# Reading a nanobody interface on a tetratricopeptide repeat protein from Hallella

Target, a tetratricopeptide repeat protein from Hallella: MTTSTNHGASASNAAHAYEPDLARSYNNLANLYRDTQRFTESEKMYKAALEIRKRLAEANPQAYEPVLADSYCNLAILYYDTQRFNESEDMYNAALAIRERLGIEQPR

Starting binder, a nanobody, numbered straight along the chain: EVKLVESGGGLVQPGGSLRLSCAASGSSGFFMKAGWYRQTPGKQRDLVADIKLRGGTKYGDSVKGRFTISRDNTKNTVYLQMNSLKPEDTAVYYCYGEDFRSRTYWGQGTQVTVSS

The two are predicted to dock like this:
């Protein structure tokens, strides 16, 4: 991607361009916190990635709903591993709803 | 990789009981939904029972009131208590699970035989 000189459109596009990488970085940090049993910090980072991915998916669902669903699944797993089963199922149901819209594999 | 291990099948007389177990191993992520299908020769697998993470259950019509599904989330294990067994319950019972990414896993199956 080349940097555009159109101030309004270029600034919006540039902000969107770095946000997928930022969300991925938050997700990776959340994984590290989870793996070292720092669950409060992990939840905070997964939620930060989730919020970015919600915004990205509103603007471009086909591009970003898959990673949004992944963020919901990561929280579902974290909540399961910390025995927060109601919250875990809620996150899973959110991910499932996205995958059904996208036509991703269902159990037979 | 997640592996499903079934146990508890066997031969039983009509009216008897069996308890099947299915343990999931491999990954820390546990199955959102898990349960049992059964298959007799020449037929498709039929749902016996499934259970969701919070305990919501679904049963096949022919087993309602006789079979009870339950789960222990801390052990990644699902159980099927089969009471009042009939010859028609004779089948291979397959544990199945759906992970948090909606991928489906099947066990190798365990034989249940109900005969006088």

Every structure and binding outcome below comes from computation, not from measurement.

## CDR1, CDR2 and the edge of CDR3

Q: Step 1 makes three swaps in the parent sequence, the design each step builds on: F30Y and M32G in CDR1, and L53V in CDR2. F30 rests against the target's Y80, M32 against its E89 and Y92, and L53 against its Y80, F85, S88 and E89. How is the predicted favourability of binding affected?

A: It goes up, by a large predicted margin, and all three swaps are carried forward. Y30 still meets the target's Y80, G32 only grazes Y92, and V53 keeps Y80 and F85. The unchanged K52 now lies against the target's E89 and hydrogen-bonds to N93. Its positive charge probably suits acidic E89, but the swaps came together, so none earns the credit alone.

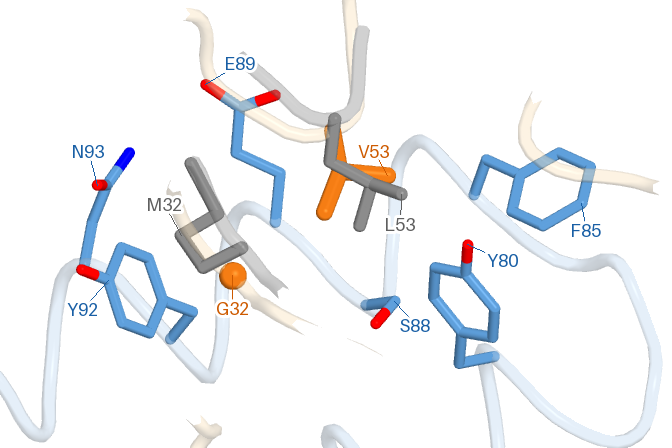
Close-up of L53V and M32G, with the old side chains gray, the new ones orange and the target's residues, including Y80, F85, E89 and Y92, blue. Here and below, any dashes link polar atoms that lie close in one sampled model; some don't hold up in repeat predictions, and the text doesn't count them.

Q: Step 2 swaps R101K and S102G in CDR3. R101 touches the target's C73 and hydrogen-bonds to N74; S102 touches R99 and hydrogen-bonds to it. Should this pair go into the affinity-maturation round?

A: No; it is predicted to make binding plainly worse, so the parent sequence stands. K101 keeps the target's C73 but loses the bond to N74, and G102 just brushes R99. The lost polar contacts are a likely reason, though the two swaps can't be separated.

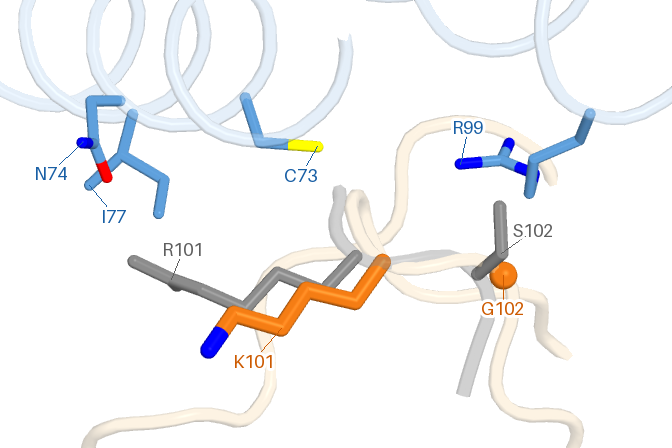
Close-up of R101K and S102G near the target's C73, N74, I77 and R99.

Q: Step 3 swaps R54S in CDR2 and tries S102G again. R54 lies against the target's F85, N86 and E89, and its backbone hydrogen-bonds to E89; S102 still contacts and hydrogen-bonds to R99. Characterise the predicted effect on binding.

A: Favourable: binding is predicted to improve plainly, and both swaps join the parent sequence. S54 keeps the backbone bond to the target's E89 and adds hydrogen bonds to N86 and E89, while G102 only skims R99. A small polar side chain seems to suit this polar spot. S102G also appears in step 2, which fails, so its own effect stays open.

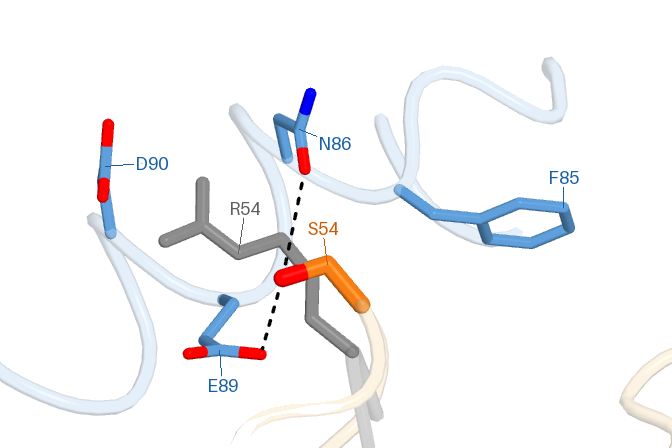
Close-up of R54S beside the target's F85, N86, E89 and D90.

## CDR2 and CDR3 together

Q: Step 4 swaps V53I in CDR2 and R101Y in CDR3. V53 touches the target's Y80 and F85, and its backbone hydrogen-bonds to E89; R101 touches C73 and hydrogen-bonds to N74. Does the pair confer improved recognition of the target?

A: No, recognition is predicted to worsen greatly, and neither swap is kept. The model finds no dependable placement for this variant, so there are no new contacts to explain the drop.

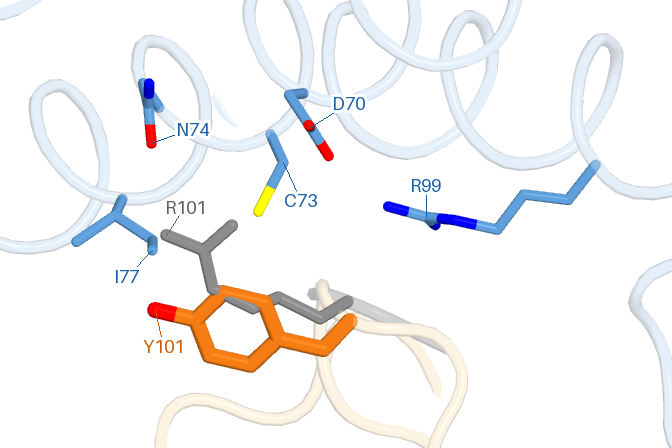
Close-up of R101Y, laid onto the earlier design's pose, with the target's D70, C73, N74, I77 and R99.

Q: Step 5 swaps S54L in CDR2 and F100I in CDR3. S54 touches and hydrogen-bonds to the target's N86 and E89, with a further backbone bond to E89; F100 rests against A76, I77, Y80 and Y92. Does this variant gain or lose predicted affinity?

A: It loses affinity, by a large predicted margin, and the parent sequence is unchanged. The placement is again too uncertain to read. One plausible factor is that leucine's side chain cannot replace serine's hydrogen bonds.

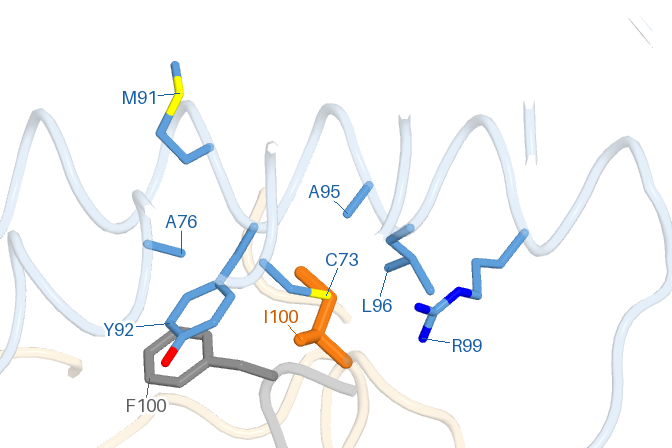
Close-up of F100I with the target's C73, A76, Y92, A95, L96 and R99 among the residues drawn.

Q: Step 6 swaps G56D in CDR2, and R101K and G102W in CDR3. G56 only skims the target's E89, R101 touches C73 and hydrogen-bonds to N74, and G102 brushes R99. Does the trio weaken binding?

A: Yes, it is predicted to, and strongly, so nothing is carried forward. W102 gains broad contact with the target's C73, Y92, A95, L96 and R99, plus a hydrogen bond to Y92. But K101 only brushes N74, K33 loses its contact with Y92, and S54 loses N86. D56 also comes close to E89, and repulsion between these two negative charges may contribute.

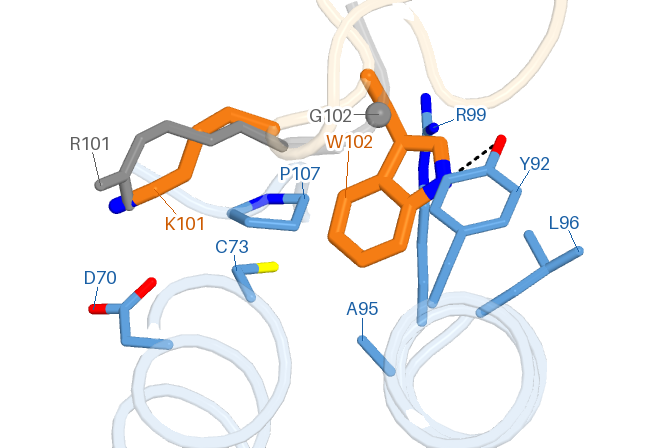
Close-up of G102W and R101K around the target's C73, Y92, A95, L96 and R99.

Q: Step 7 swaps S54R in CDR2, and E98D and F100N in CDR3. S54 bonds to the target's N86 and E89, E98 touches and hydrogen-bonds to Y92, and F100 covers A76, I77, Y80 and Y92. How is the predicted favourability of binding affected?

A: It goes down sharply, and the parent sequence stays. No trustworthy placement emerges, so the contacts can't explain why. Polar asparagine is probably a poor match for the hydrophobic A76 and I77, but three swaps are mixed here.

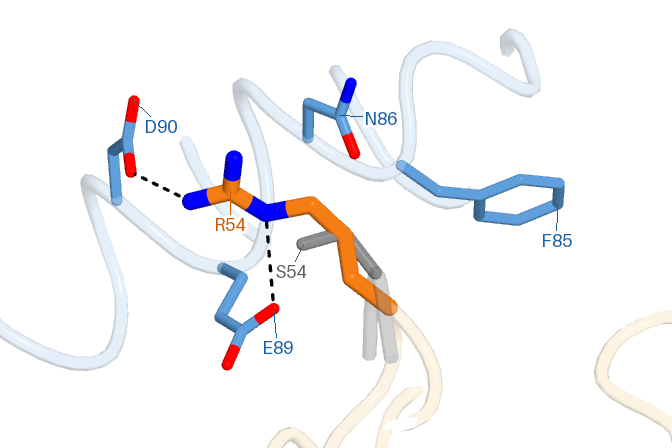
Close-up of S54R with the target's F85, N86, E89 and D90.

## CDR1, CDR2 and the target's Y80

Q: Step 8 swaps Y30V in CDR1 and F100P in CDR3. Y30 touches the target's I77, Y80 and D81 and hydrogen-bonds to D81; F100 touches A76, I77, Y80 and Y92. Should the pair go into the affinity-maturation round?

A: No; binding is predicted to be far weaker, and neither swap is kept. V30 retains only the target's Y80. P100 meets C73, A76 and Y92, and its backbone bonds to R99. Elsewhere, K33 loses Y92, K52 its bond to N93, and S54 its contact with N86. Valine's side chain cannot hydrogen-bond to D81, which may be part of the cost.

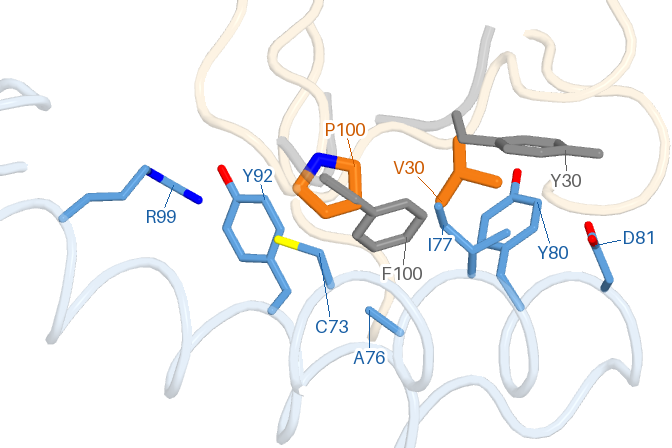
Close-up of F100P and Y30V with the target's A76, I77, Y80, D81 and Y92 among the residues drawn.

Q: Step 9 swaps K52S, V53L and S54R, all in CDR2. K52 touches the target's E89 and hydrogen-bonds to N93; V53 touches Y80 and F85, with a backbone bond to E89; S54 bonds to N86 and E89. Characterise the predicted effect.

A: Unfavourable: binding is predicted to suffer plainly, and the parent sequence stands. R54 forms salt bridges with the target's E89 and D90 and hydrogen-bonds to N86. S52 bonds to E89 but loses N93, and L53 gains S88 and E89 but loses F85. K33 also loses Y92, and R101 its bond to N74. Losing K52's positive charge beside E89 may offset what R54 adds.

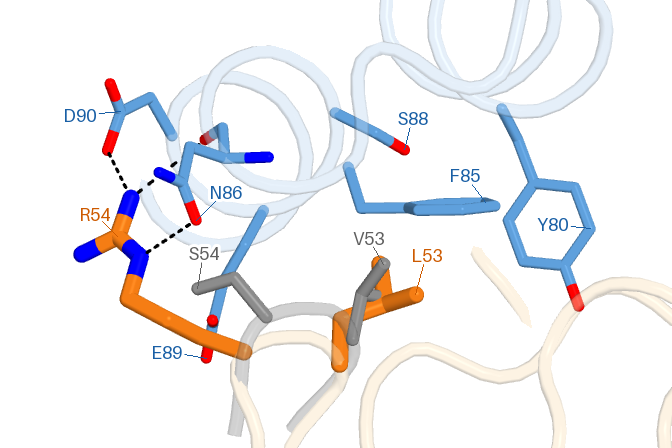
Close-up of S54R and V53L near the target's Y80, F85, N86, S88, E89 and D90.

Q: Step 10 swaps Y30H in CDR1 and F100L in CDR3. Y30 touches the target's I77, Y80 and D81 and hydrogen-bonds to D81; F100 touches A76, I77, Y80 and Y92. Does the pair confer improved recognition?

A: Yes, recognition is predicted to improve plainly, and both swaps are carried forward. H30 keeps the target's Y80 and the bond to D81. L100 holds all four of F100's contacts, and R101 now reaches I77. Leucine remains hydrophobic, which likely suits this patch, though the gain belongs to the pair.

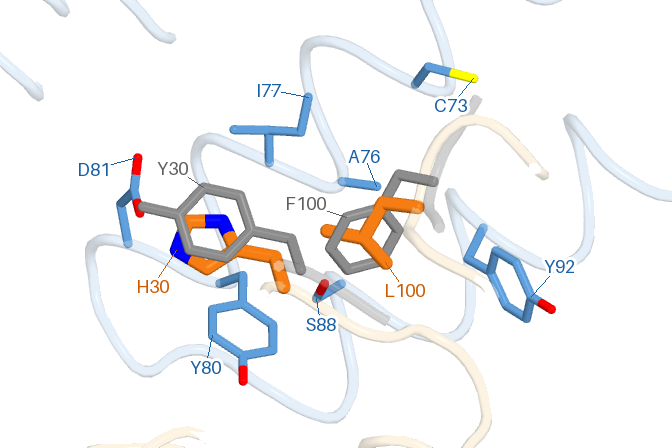
Close-up of F100L and Y30H with the target's A76, I77, Y80, D81 and Y92 among the residues drawn.

## CDR3 and CDR1

Q: Step 11 swaps L100F and R101K in CDR3. L100 touches the target's A76, I77, Y80 and Y92; R101 touches C73 and I77 and hydrogen-bonds to N74. Does the variant gain or lose predicted affinity?

A: It loses affinity, plainly by prediction, and the parent sequence stays. F100 meets the same four target residues, but K101 keeps only C73, and V53 loses E89. The missing bond to N74 is a reasonable suspect.

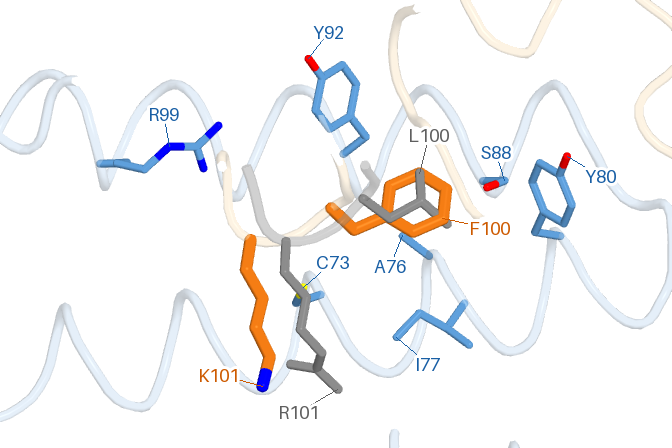
Close-up of L100F and R101K with the target's C73, A76, I77, Y80, Y92 and R99 among the residues drawn.

Q: Step 12 swaps F31Y in CDR1 and E98D in CDR3. F31 only grazes the target's Y80; E98 touches and hydrogen-bonds to Y92. Does the pair weaken binding?

A: Yes, strongly, according to the prediction, and neither swap is kept. Y31 still grazes the target's Y80, and D98 keeps Y92 while adding P107. H30 gains I77 and D81, but K52 loses its bond to N93 and S54 its contact with N86. These mixed changes don't clearly explain so large a drop.

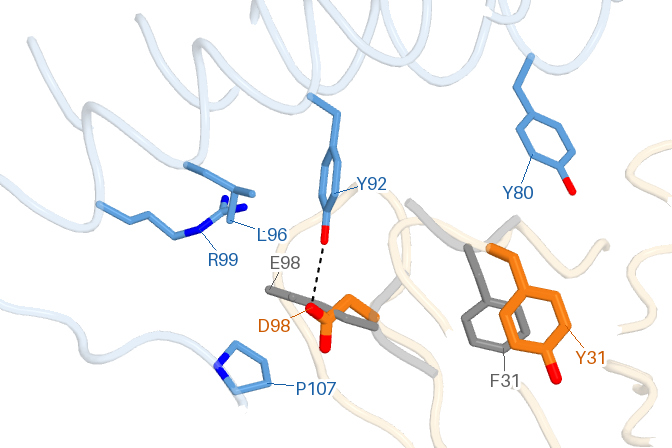
Close-up of E98D and F31Y with the target's Y80, Y92, L96, R99 and P107.

Q: Step 13 swaps F31Q in CDR1 and L100V in CDR3. F31 skims the target's Y80, and L100 covers A76, I77, Y80 and Y92. How is the predicted favourability of binding affected?

A: It goes down by a large margin, and the parent sequence stands. With no reliable placement, the contacts give no explanation. Valine is smaller than leucine, so it may fill the hydrophobic patch less fully.

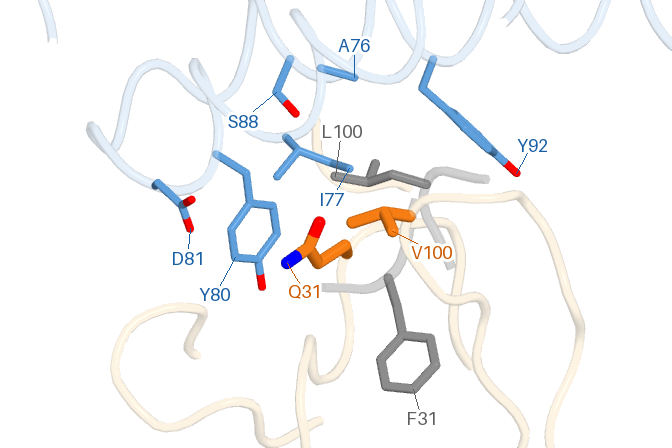
Close-up of L100V and F31Q, laid onto the earlier design's pose, with the target's A76, I77, Y80, D81 and Y92 among the residues drawn.

Q: Step 14 swaps R101A and G102D in CDR3. R101 touches the target's C73 and I77 and hydrogen-bonds to N74; G102 brushes R99. Should the pair go into the affinity-maturation round?

A: No; it is predicted to undermine binding severely, and neither swap is kept. D102 now rests against the target's R99, but A101 only skims C73 and R99, and K52 loses its bond to N93. Alanine's side chain cannot hydrogen-bond to N74, a likely part of the loss.

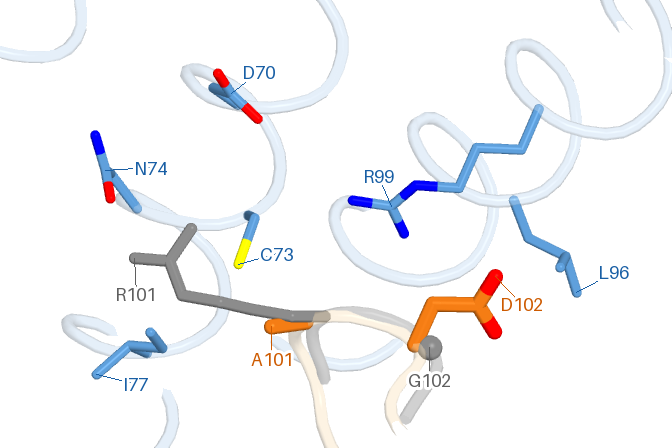
Close-up of R101A and G102D near the target's D70, C73, N74, I77, L96 and R99.

Q: Step 15 swaps G32V in CDR1 and L100G in CDR3. G32 skims the target's Y92, and L100 covers A76, I77, Y80 and Y92. Characterise the predicted effect.

A: Unfavourable: binding is predicted to suffer greatly, and the parent sequence stays. V32 gains contact with the target's Y92, but G100 loses all four of L100's partners, leaving a backbone bond to R99. R101 loses N74 and I77 and sits near like-charged R99, while K52 loses its bond to N93. The missing hydrophobic side chain at 100 probably matters.

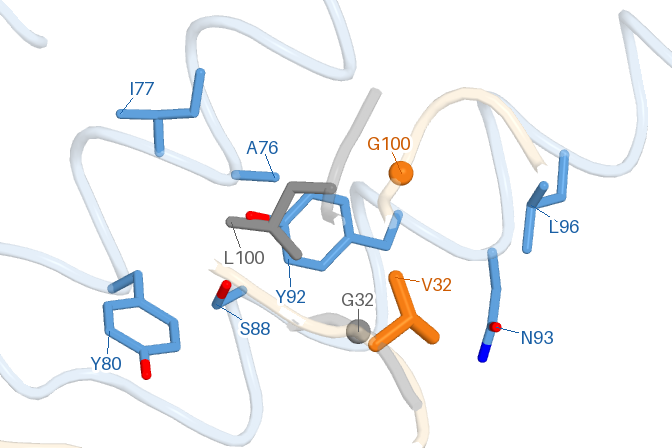
Close-up of L100G and G32V with the target's A76, I77, Y80, Y92 and N93 among the residues drawn.

Q: Step 16 swaps F31L in CDR1 and L100I in CDR3. F31 grazes the target's Y80, and L100 touches A76, I77, Y80 and Y92. Does the pair confer improved recognition?

A: No, recognition is predicted to worsen plainly, and neither swap is kept. L31 still grazes the target's Y80. I100 gains C73 but loses Y92, and R101 loses I77. Isoleucine is as hydrophobic as leucine but differently shaped, so shape may matter here.

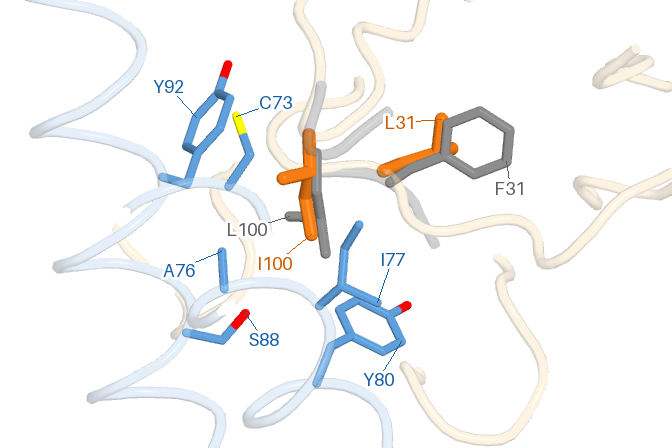
Close-up of L100I and F31L with the target's C73, A76, I77, Y80, S88 and Y92.

Q: Step 17 swaps G32A in CDR1, V53K in CDR2 and G102Y in CDR3. G32 skims the target's Y92, V53 touches Y80, F85 and E89, and G102 brushes R99. Does the variant gain or lose predicted affinity?

A: It loses affinity, by a large predicted margin, and the parent sequence stands. No dependable placement is available to explain it. A charged lysine may sit poorly where valine met Y80 and F85, but the swaps are not separated.

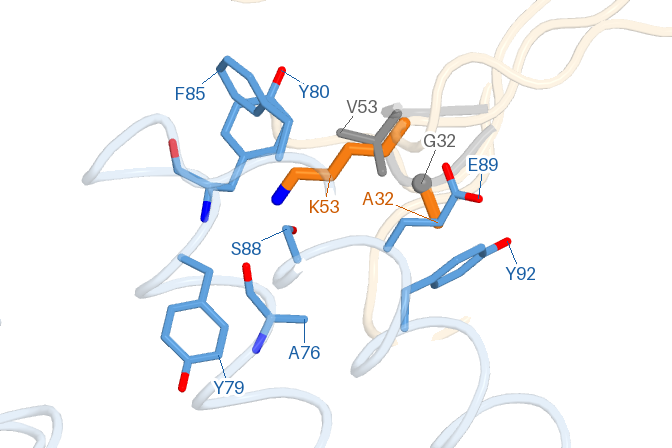
Close-up of V53K and G32A, laid onto the earlier design's pose, with the target's Y80, F85, E89 and Y92 among the residues drawn.

The parent sequence left by step 10 is the best design overall, predicted to bind far better than the starting one. It carries F30H, M32G, L53V, R54S, F100L and S102G.

Final binder: EVKLVESGGGLVQPGGSLRLSCAASGSSGHFGKAGWYRQTPGKQRDLVADIKVSGGTKYGDSVKGRFTISRDNTKNTVYLQMNSLKPEDTAVYYCYGEDLRGRTYWGQGTQVTVSS

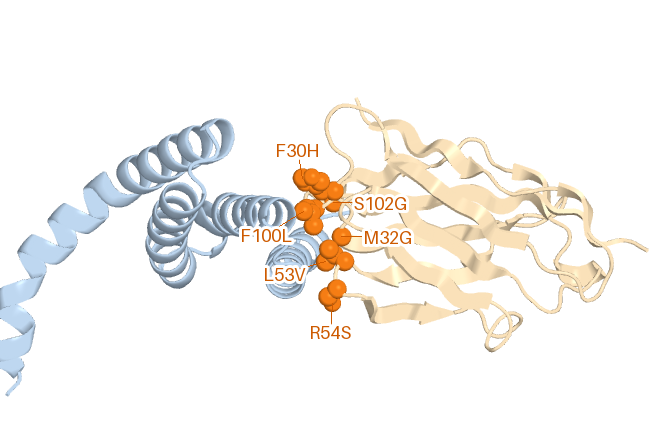
The whole final complex, with the target pale blue, the binder pale orange and the side chains that differ from the start shown as orange spheres.

## What this target wants from a binder

The predictions favor a hydrophobic side chain at 100, over the target's A76, I77, Y80 and Y92. Leucine serves best in the company tried; isoleucine, valine, proline, asparagine and glycine all appear in losing steps. Beside it, R101 bonds to N74, and every replacement tried there belongs to a losing step. E98 bonds to Y92, and shortening it to aspartate never accompanies a gain.

In CDR2, the predictions favor K52 near acidic E89, a compact valine at 53 against Y80 and F85, and a small polar serine at 54 beside N86 and E89. Arginine at 54 can form salt bridges, yet no step that introduces it wins. Adding negative charge near E89 looks unwise.

In CDR1, histidine at 30 meets Y80 and D81, and glycine is favored at 32. The framework's N73 and N76, never varied, both hydrogen-bond to Y80, N73 through its backbone. Glycine at 102 is accepted in the best design, while bulkier residues there come only with losses. Since every step combines swaps, these remain preferences of position and company, not proven single effects.